Student: What surface of the target, thiamine diphosphokinase, does this 63-residue minibinder cover?

The target sequence is: MKVILFAGAEIKEYDFCKKYIENTDIIVCCDGGIGHTRALALTPDYILGDFDSCKKEDLQYYKNLNIPIKTVPTHKDETDMELGLDFAIELGANDIVIFGGIGSRFDHTLANAHLLLRVLKKRVRARLVDEKNCVELIDSSIVIEGEKGDLVSTIPLSMEVTGITLEGFAYPLTNHTLTIDDDIVAVSNVMLQKQCKISIKTGYLFVIQSKD

The starting binder is: SRKERFLDALQQIKNTLMQGAMDLVDEKAEMTSEGDMRAAMQLINEAIEAIGEVQLLMQRVAQ

The two are predicted to dock like this:
């Protein structure tokens, strides 16, 4: 089961979302994420949060459609995005795509990127996506899809990542070790083909497909 | 129309199953078997998906 999770960070143009969304996907909105589904003319399957950052007319619109809504206390220990991810896992998700989780506040964006570790430890695939970025965390291997010329960065989350092997890139690596304080070789690699492989032996590695 | 009433009825059933799934997630700590909760969730998700497929097929027929 694939879940599309909408959080409340600003999205200026929605066209990039459409390539990630299939008709059979379950749509979950957190907080102001209901504004995004409203703008996309999507009907969420589940809505949760404290709704302190959303338009009341959007919430009322979905209430009138009898969409399941869970209101959580504002002073709860968990963020609404944490609750949305945990909820998606409990629904039986094996793949989660997150929109509205990358925003102007770097502290929120960084915290949300770290939440990918929680989901990875549950053996669930998760991608944090905006107009220009697709962020995924790995502990083994991935084949990424894209086009020739696409930019890809590999950035350690753990202090050390060993056995880094990059195949199909302009700057290949074989069994390389990166540390979290290491150099620029990890950013802005280039895909030479539609499918490229990234593998590691130990650690946690962000794989970020991005656009200028 | 009969078709519109049927599609509306399917949507109400789907919404009820979705609410049931949310309620089961909320009550997980009170379940005596996590395996039974997962089995129930899987069956509910399969029922929701099946209703969605009927809705899609009915839209294709409605020209």
């Amino acid at each position: 089961m694939k879940v599309i999770l909408f959080a409340g960070a600003e999205i200026k143009e929605y066209d990039f979302c459409k390539k990630y969304i299939e008709n059979t996907d379950i749509i979950v909105c957190c907080d102001g994420g209901i504004g995004h589904t409203r703008a996309l003319a999507l009907t969420p399957d589940y809505i949760l949060g404290d709704f302190d950052s959303c338009k009341k007319e959007d919430l009322q619109y979905y209430k009138n459609l009898n969409i399941p809504i869970k209101t959580v206390p504002t002073h709860k220990d968990e963020t609404d995005m944490e609750l949305g991810l945990d909820f998606a896992i409990e629904l039986g998700a094996n793949d989660i795509v997150i929109f509205g989780g990358i925003g102007s506040r770097f502290d929120h964006t960084l915290a949300n990127a770290h939440l990918l570790l929680r989901v990875l430890k549950k053996r669930v695939r998760a991608r944090l996506v905006d107009e220009k970025n697709c962020v995924e965390l790995i502990d083994s291997s991935i084949v990424i899809e894209g086009e020739k010329g696409d930019l890809v960065s590999t950035i350690p989350l753990s202090m050390e990542v060993t056995g880094i092997t990059l195949e199909g890139f302009a700057y290949p690596l074989t069994n390389h070790t990166l540390t979290i304080d290491d150099d620029i070789v990890a950013v802005s690699n280039v895909m030479l083909q539609k499918q490229c492989k990234i593998s590691i032996k130990t650690g946690y590695l962000f794989v970020i497909q991005s656009k200028d | 129309s009969r078709k519109e009433r049927f599609l509306d009825a399917l949507q109400q059933i789907k919404n009820t199953l979705m609410q049931g799934a949310m309620d089961l997630v909320d009550e997980k700590a009170e379940m005596t078997s996590e395996g039974d909760m997962r089995a129930a969730m899987q069956l509910i998700n399969e029922a929701i998906e099946a209703i969605g497929e009927v809705q899609l097929l009915m839209q294709r027929v409605a020209q």

Tutor: The site takes in the target's amino terminus, neighbouring strands, and the loops and helices around them, mixing nonpolar side chains with polar and charged ones. Every structure and ranking we discuss comes from prediction, with no measured affinity behind it.

Student: The first round is M18A, in binder helix 1. What does the methionine touch, and what happens?

Tutor: Its contacts are unknown, since the starting binder has no reliable placement. With alanine, predicted affinity increases greatly, and this becomes the parent sequence, the one we build on. Ala18 rests against the target's Tyr46 and Pro68, which suggests that methionine fits poorly there and keeps the helix from settling.

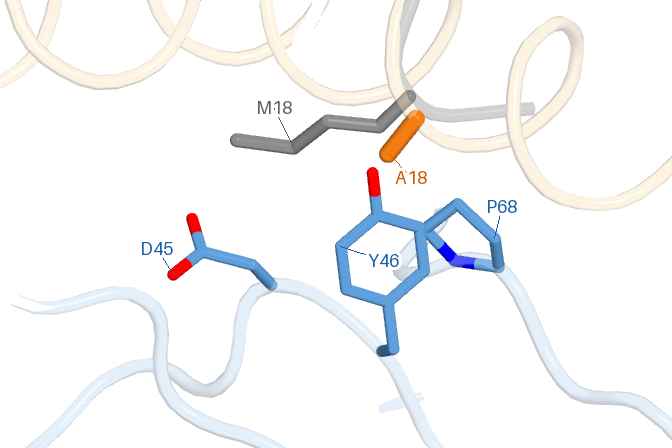
M18A near target Asp45, Tyr46 and Pro68, with the old side chain gray, the new one orange and target residues blue. Each close-up shows one of several predicted models, with close polar atoms joined by dashes; the text counts only contacts that most of the models share.

Student: What about Q12Y/K14Y?

Tutor: In the parent sequence, Gln12 hydrogen-bonds to target Asn66, and Lys14 forms a salt bridge with target Asp45. The variant ranks far worse and is set aside. It cannot be placed with confidence. Losing those polar contacts may be responsible, as may the bulky rings, but neither replacement can be blamed individually.

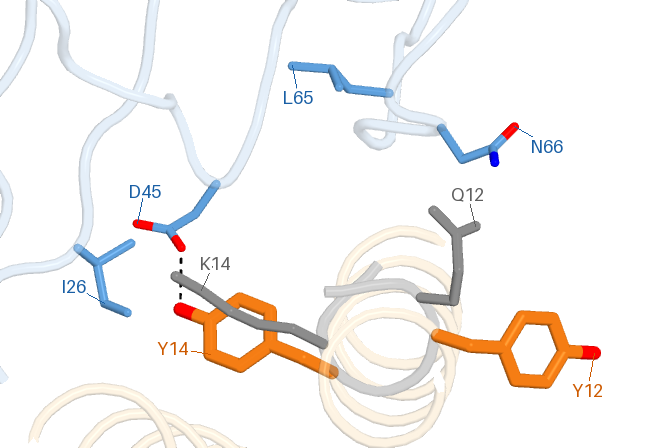
Q12Y/K14Y with target Ile26, Asp45, Leu65 and Asn66.

Student: And N45D, in helix 2?

Tutor: The binder's Asn45 lies against target Met1 and hydrogen-bonds to target Tyr46. Aspartate scores below it, so the parent sequence stays. The new side chain still meets Met1, but the hydrogen bond disappears, as does binder Glu49's contact with target Ile26. A charge may be less comfortable than a neutral amide beside these largely nonpolar residues.

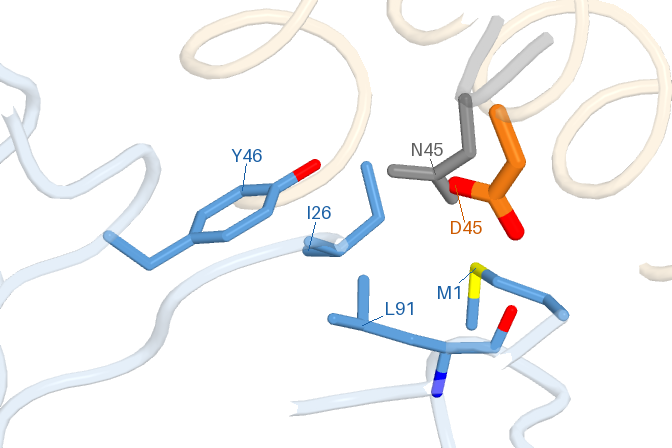
N45D with target Met1, Ile26, Tyr46 and Leu91.

Student: How does A18R compare?

Tutor: It replaces the alanine lying on target Tyr46 and Pro68, and ranks about the same, so alanine stays. Arg18 keeps both contacts and adds a salt bridge to target Asp45. However, binder Lys14 loses its own bridge there, binder Asn15 leaves target Ile67, and binder Asn45 loses its bond to Tyr46. Gains and losses plausibly cancel, and a long side chain can evidently be accommodated.

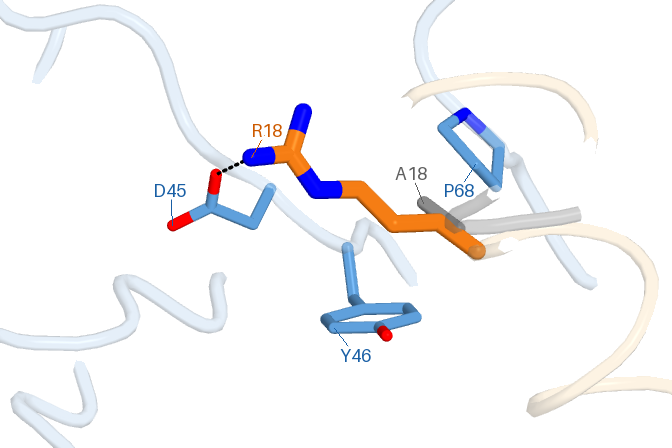
A18R with target Asp45, Tyr46 and Pro68.

Student: What does A18D do at the same spot?

Tutor: Again the alanine against target Tyr46 and Pro68 goes. Predicted affinity decreases sharply, and the replacement is dropped. No dependable arrangement emerges, but a short carboxylate would probably be poorly hydrated here and repelled by target Asp45.

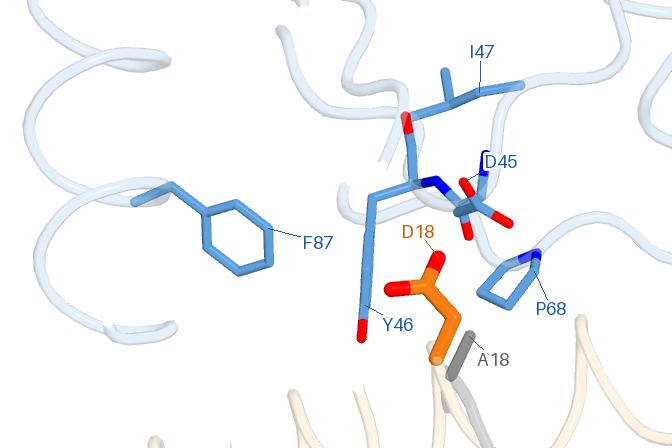
A18D laid onto the earlier design's pose, with target Asp45, Tyr46, Ile47, Pro68 and Phe87.

Student: Then A18M/L57I?

Tutor: Binder Ala18 has those same two partners, while Leu57 in helix 2 has no consistent one. The pair scores far below the parent sequence, which is retained. The binder's placement becomes uncertain. Given the first round, methionine is the likelier cause, although this pair alone cannot separate the two.

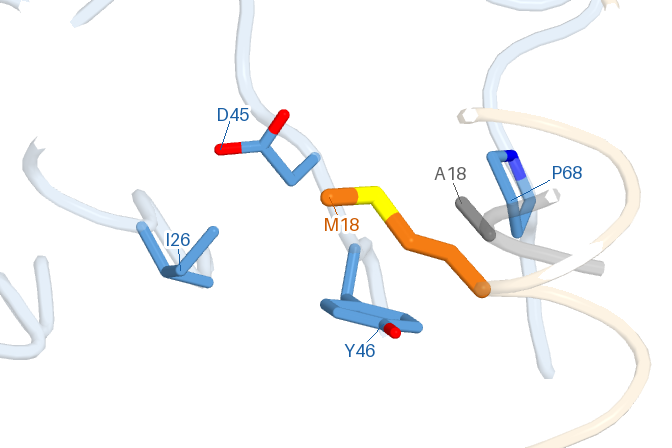
A18M with target Ile26, Asp45, Tyr46 and Pro68.

Student: And A18M/K28R?

Tutor: Besides Ala18 on target Tyr46 and Pro68, this changes Lys28 in helix 1, which leans on target Glu90 and forms a salt bridge with it. The variant ranks far worse and is discarded. There is no trustworthy structure to inspect. Since arginine preserves the positive charge, suspicion again falls on methionine, though K28R is untested alone.

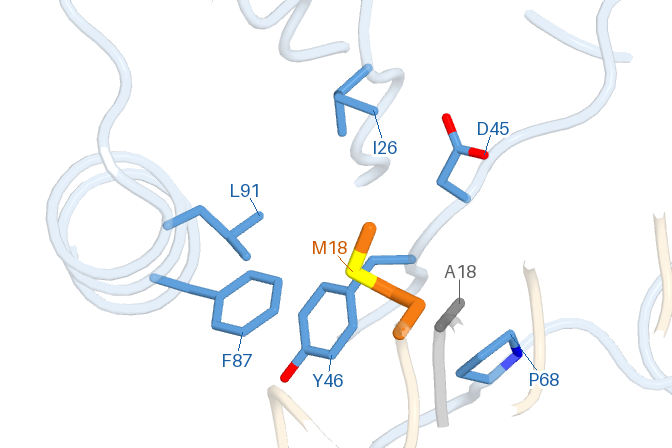
A18M with target Ile26, Asp45, Tyr46, Pro68, Phe87 and Leu91.

Student: What happens with L57I by itself?

Tutor: Binder Leu57 makes no lasting contact with the target, and predicted affinity is essentially unchanged, so leucine remains. Isoleucine finds no partner either. This supports blaming methionine for the A18M/L57I result.

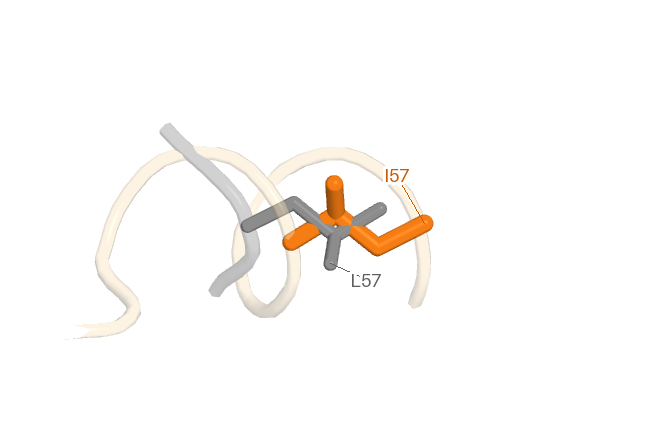
L57I, with no target residue near enough to draw.

Student: How does I44R/N45D fare?

Tutor: In helix 2, Ile44 has no stable partner, while Asn45 touches target Met1 and bonds to target Tyr46. Predicted affinity increases greatly, and both replacements enter the parent sequence. Arg44 hydrogen-bonds to the backbone of target Glu90 and lies along target Leu91, which the binder's Asp45 only grazes.

Contacts shift elsewhere too. Binder Ile48 meets target Met1, binder Ile51 meets target Ile26, and the backbone of binder Ala18 bonds to Tyr46. Meanwhile binder Asn15, Ala18 and Ala21 give up packing against target Asn66, Pro68 and Tyr46, respectively. Because N45D alone ranks worse, arginine's reach to the target backbone probably drives the gain, but the two may cooperate.

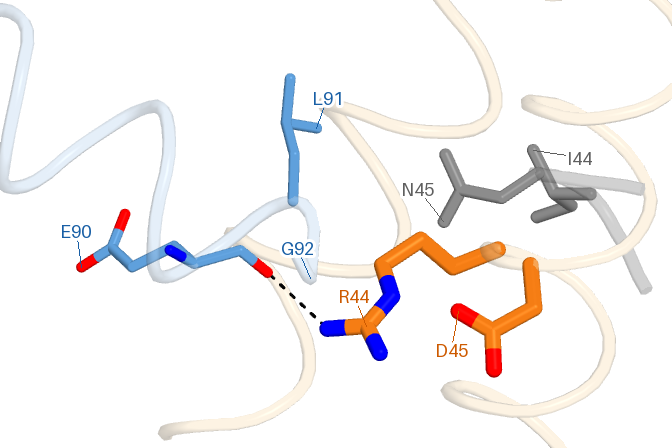
I44R/N45D with target Glu90, Leu91 and Gly92, the old binder laid onto the new pose.

Student: Further along that helix, what about I51L/G52S?

Tutor: Ile51 sits against target Ile26, and Gly52 brushes target Thr24. This variant scores far below the parent sequence and is not kept. Ser52 contacts Thr24 and hydrogen-bonds to its backbone, but Leu51 only skims target Ile26 and Asp45. On helix 1, Gln12 loses its bond to target Asn66, and Asn15 its packing against target Ile67 and Pro68. Either leucine's different branching or serine's added bulk could nudge the binder out of position.

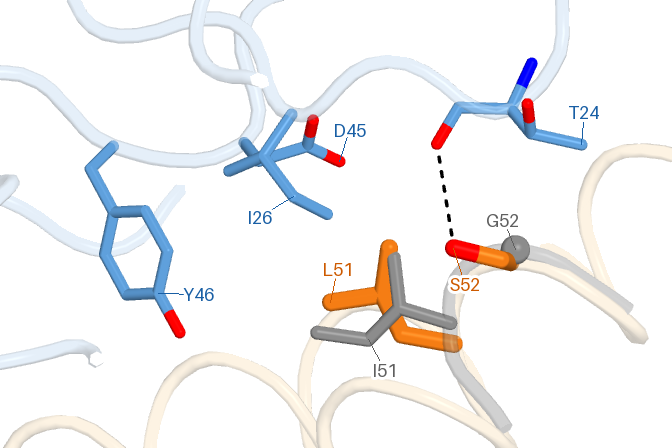
I51L/G52S with target Thr24, Ile26, Asp45 and Tyr46.

Student: What does D26S change?

Tutor: The binder's Asp26, in helix 1, forms a salt bridge with target Lys70. With serine, predicted affinity decreases steeply, so aspartate stays. The variant has no convincing docked position, suggesting that this charge pair helps anchor the helix and a neutral hydroxyl cannot substitute.

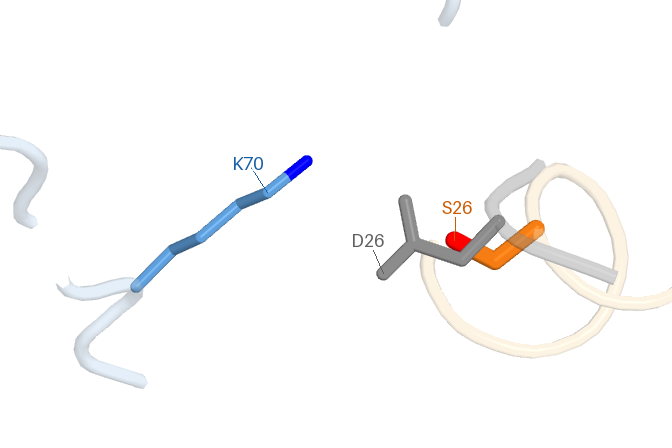
D26S with target Lys70.

Student: And Q55K?

Tutor: Gln55, in helix 2, makes only glancing contact with target Asn23. Lysine ranks better and joins the parent sequence. It lies against Asn23, bonds to it through its own backbone, hydrogen-bonds to the backbone of target Asp25, and forms a salt bridge with target Asp45. A long, positively tipped side chain seems well matched to these acidic loops.

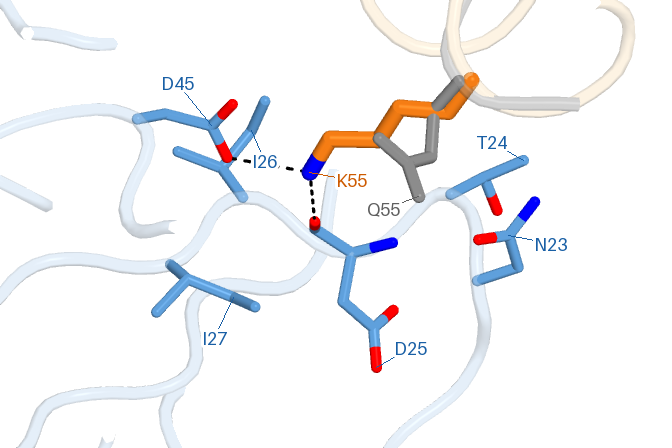
Q55K with target Asn23, Thr24, Asp25, Ile26, Ile27 and Asp45.

Student: How about Q19R?

Tutor: Gln19, in helix 1, just reaches target Pro68. The variant scores about level with the parent sequence, so glutamine is kept. Arg19 packs against Pro68 and hydrogen-bonds to the backbone of target Asn66. Perhaps those contacts only repay the cost of restraining a flexible side chain.

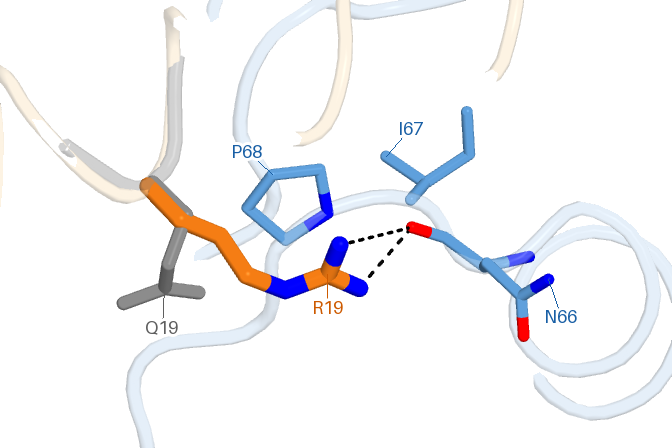
Q19R with target Asn66, Ile67 and Pro68.

Student: What comes of A39R?

Tutor: Ala39, in helix 2, has no regular contact with the target. Predicted affinity decreases, and alanine stays. Arginine has no steady partner either. Elsewhere, binder Gln19 gains packing against target Pro68, while binder Gln12 loses its bond to target Asn66. The local contacts do not explain this result.

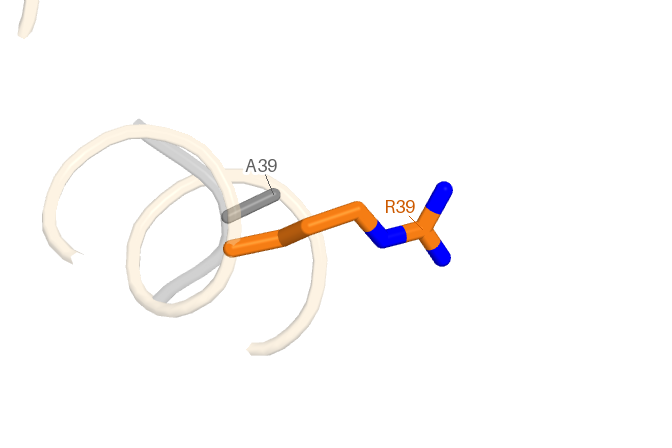
A39R, with no target residue close enough to show.

Student: And V25I?

Tutor: Val25, in helix 1, rests on target Glu90. The ranking hardly moves, and valine remains. Ile25 reaches target Leu91 as well as Glu90, but binder Arg44 loses a hydrogen bond to the Leu91 backbone, so the extra carbon may simply trade one contact for another.

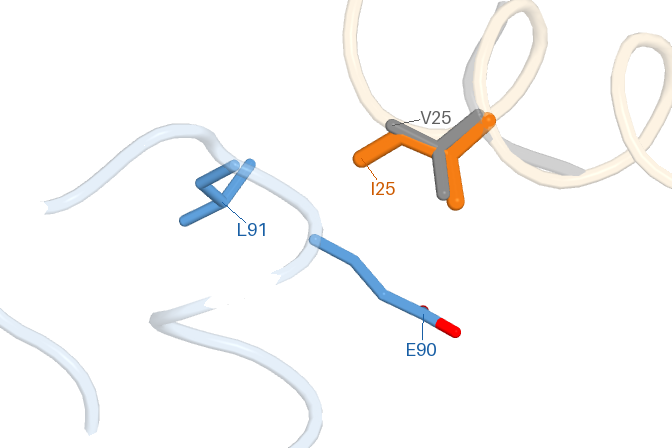
V25I with target Glu90 and Leu91.

Student: What about K14W?

Tutor: Binder Lys14 forms a salt bridge with target Asp45. Tryptophan ranks worse, leaving the parent sequence unchanged. It lies against target Thr43 and Asp45 and hydrogen-bonds to the latter. Binder Gln19 gains packing against target Pro68, while binder Asn15 loses target Ile67. The ring's added surface apparently does not make up for the charge pair.

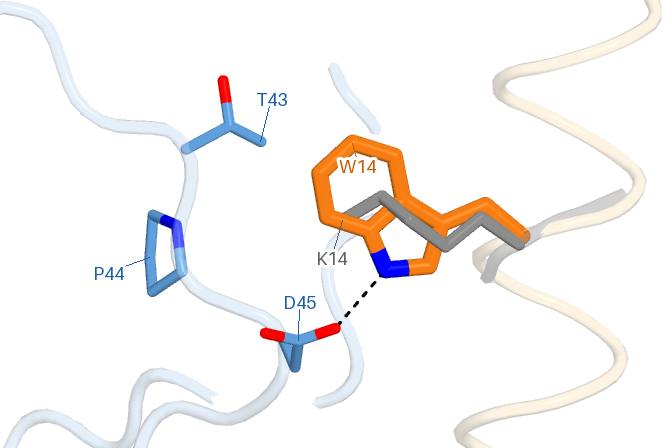
K14W with target Thr43, Pro44 and Asp45.

Student: Which design ranks best overall?

Tutor: The one carrying M18A/I44R/N45D/Q55K, which scores far above the start and has a confidently predicted interface.

Its sequence is: SRKERFLDALQQIKNTLAQGAMDLVDEKAEMTSEGDMRAAMQLRDEAIEAIGEVKLLMQRVAQ

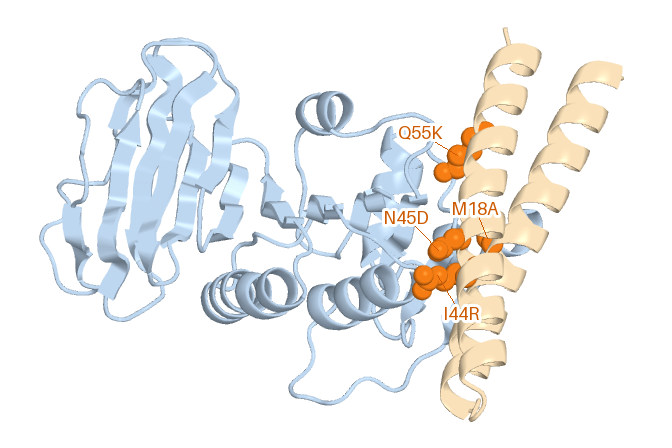
The whole final complex, with the target pale blue, the binder pale orange and the side chains that differ from the start as orange spheres.

Student: So what does this target want from a binder?

Tutor: Along helix 1, the predictions favor a positive residue at 14 facing target Asp45, an acidic one at 26 facing target Lys70, and alanine at 18 against target Tyr46, where arginine is also tolerated. Binder Gln12 and Asn15 offer amides to the target's Leu65 to Pro68 stretch. Binder Met22 covers target Tyr46, Lys70 and Phe87, and either valine or isoleucine at 25 meets target Glu90.

Along helix 2, they favor Arg44, accompanied by Asp45, reaching the backbone of target Glu90 and Leu91, and Lys55 among target Asn23, Asp25 and Asp45. Binder Ile48 and Ile51 supply nonpolar packing over the target's Met1 and Ile26 patch, while binder Leu56 and Gln59 meet target Thr24 and Asn23. Positions 15, 22, 48, 56 and 59 are never varied, so their roles rest on modelled contacts alone.

The predictions argue against methionine or aspartate at binder position 18, against removing the charges at 14 and 26, and against A39R, N45D alone, and the pairs Q12Y/K14Y and I51L/G52S. They favor well-fitted nonpolar packing bordered by complementary charges, and an extra contact is no guarantee of higher predicted affinity.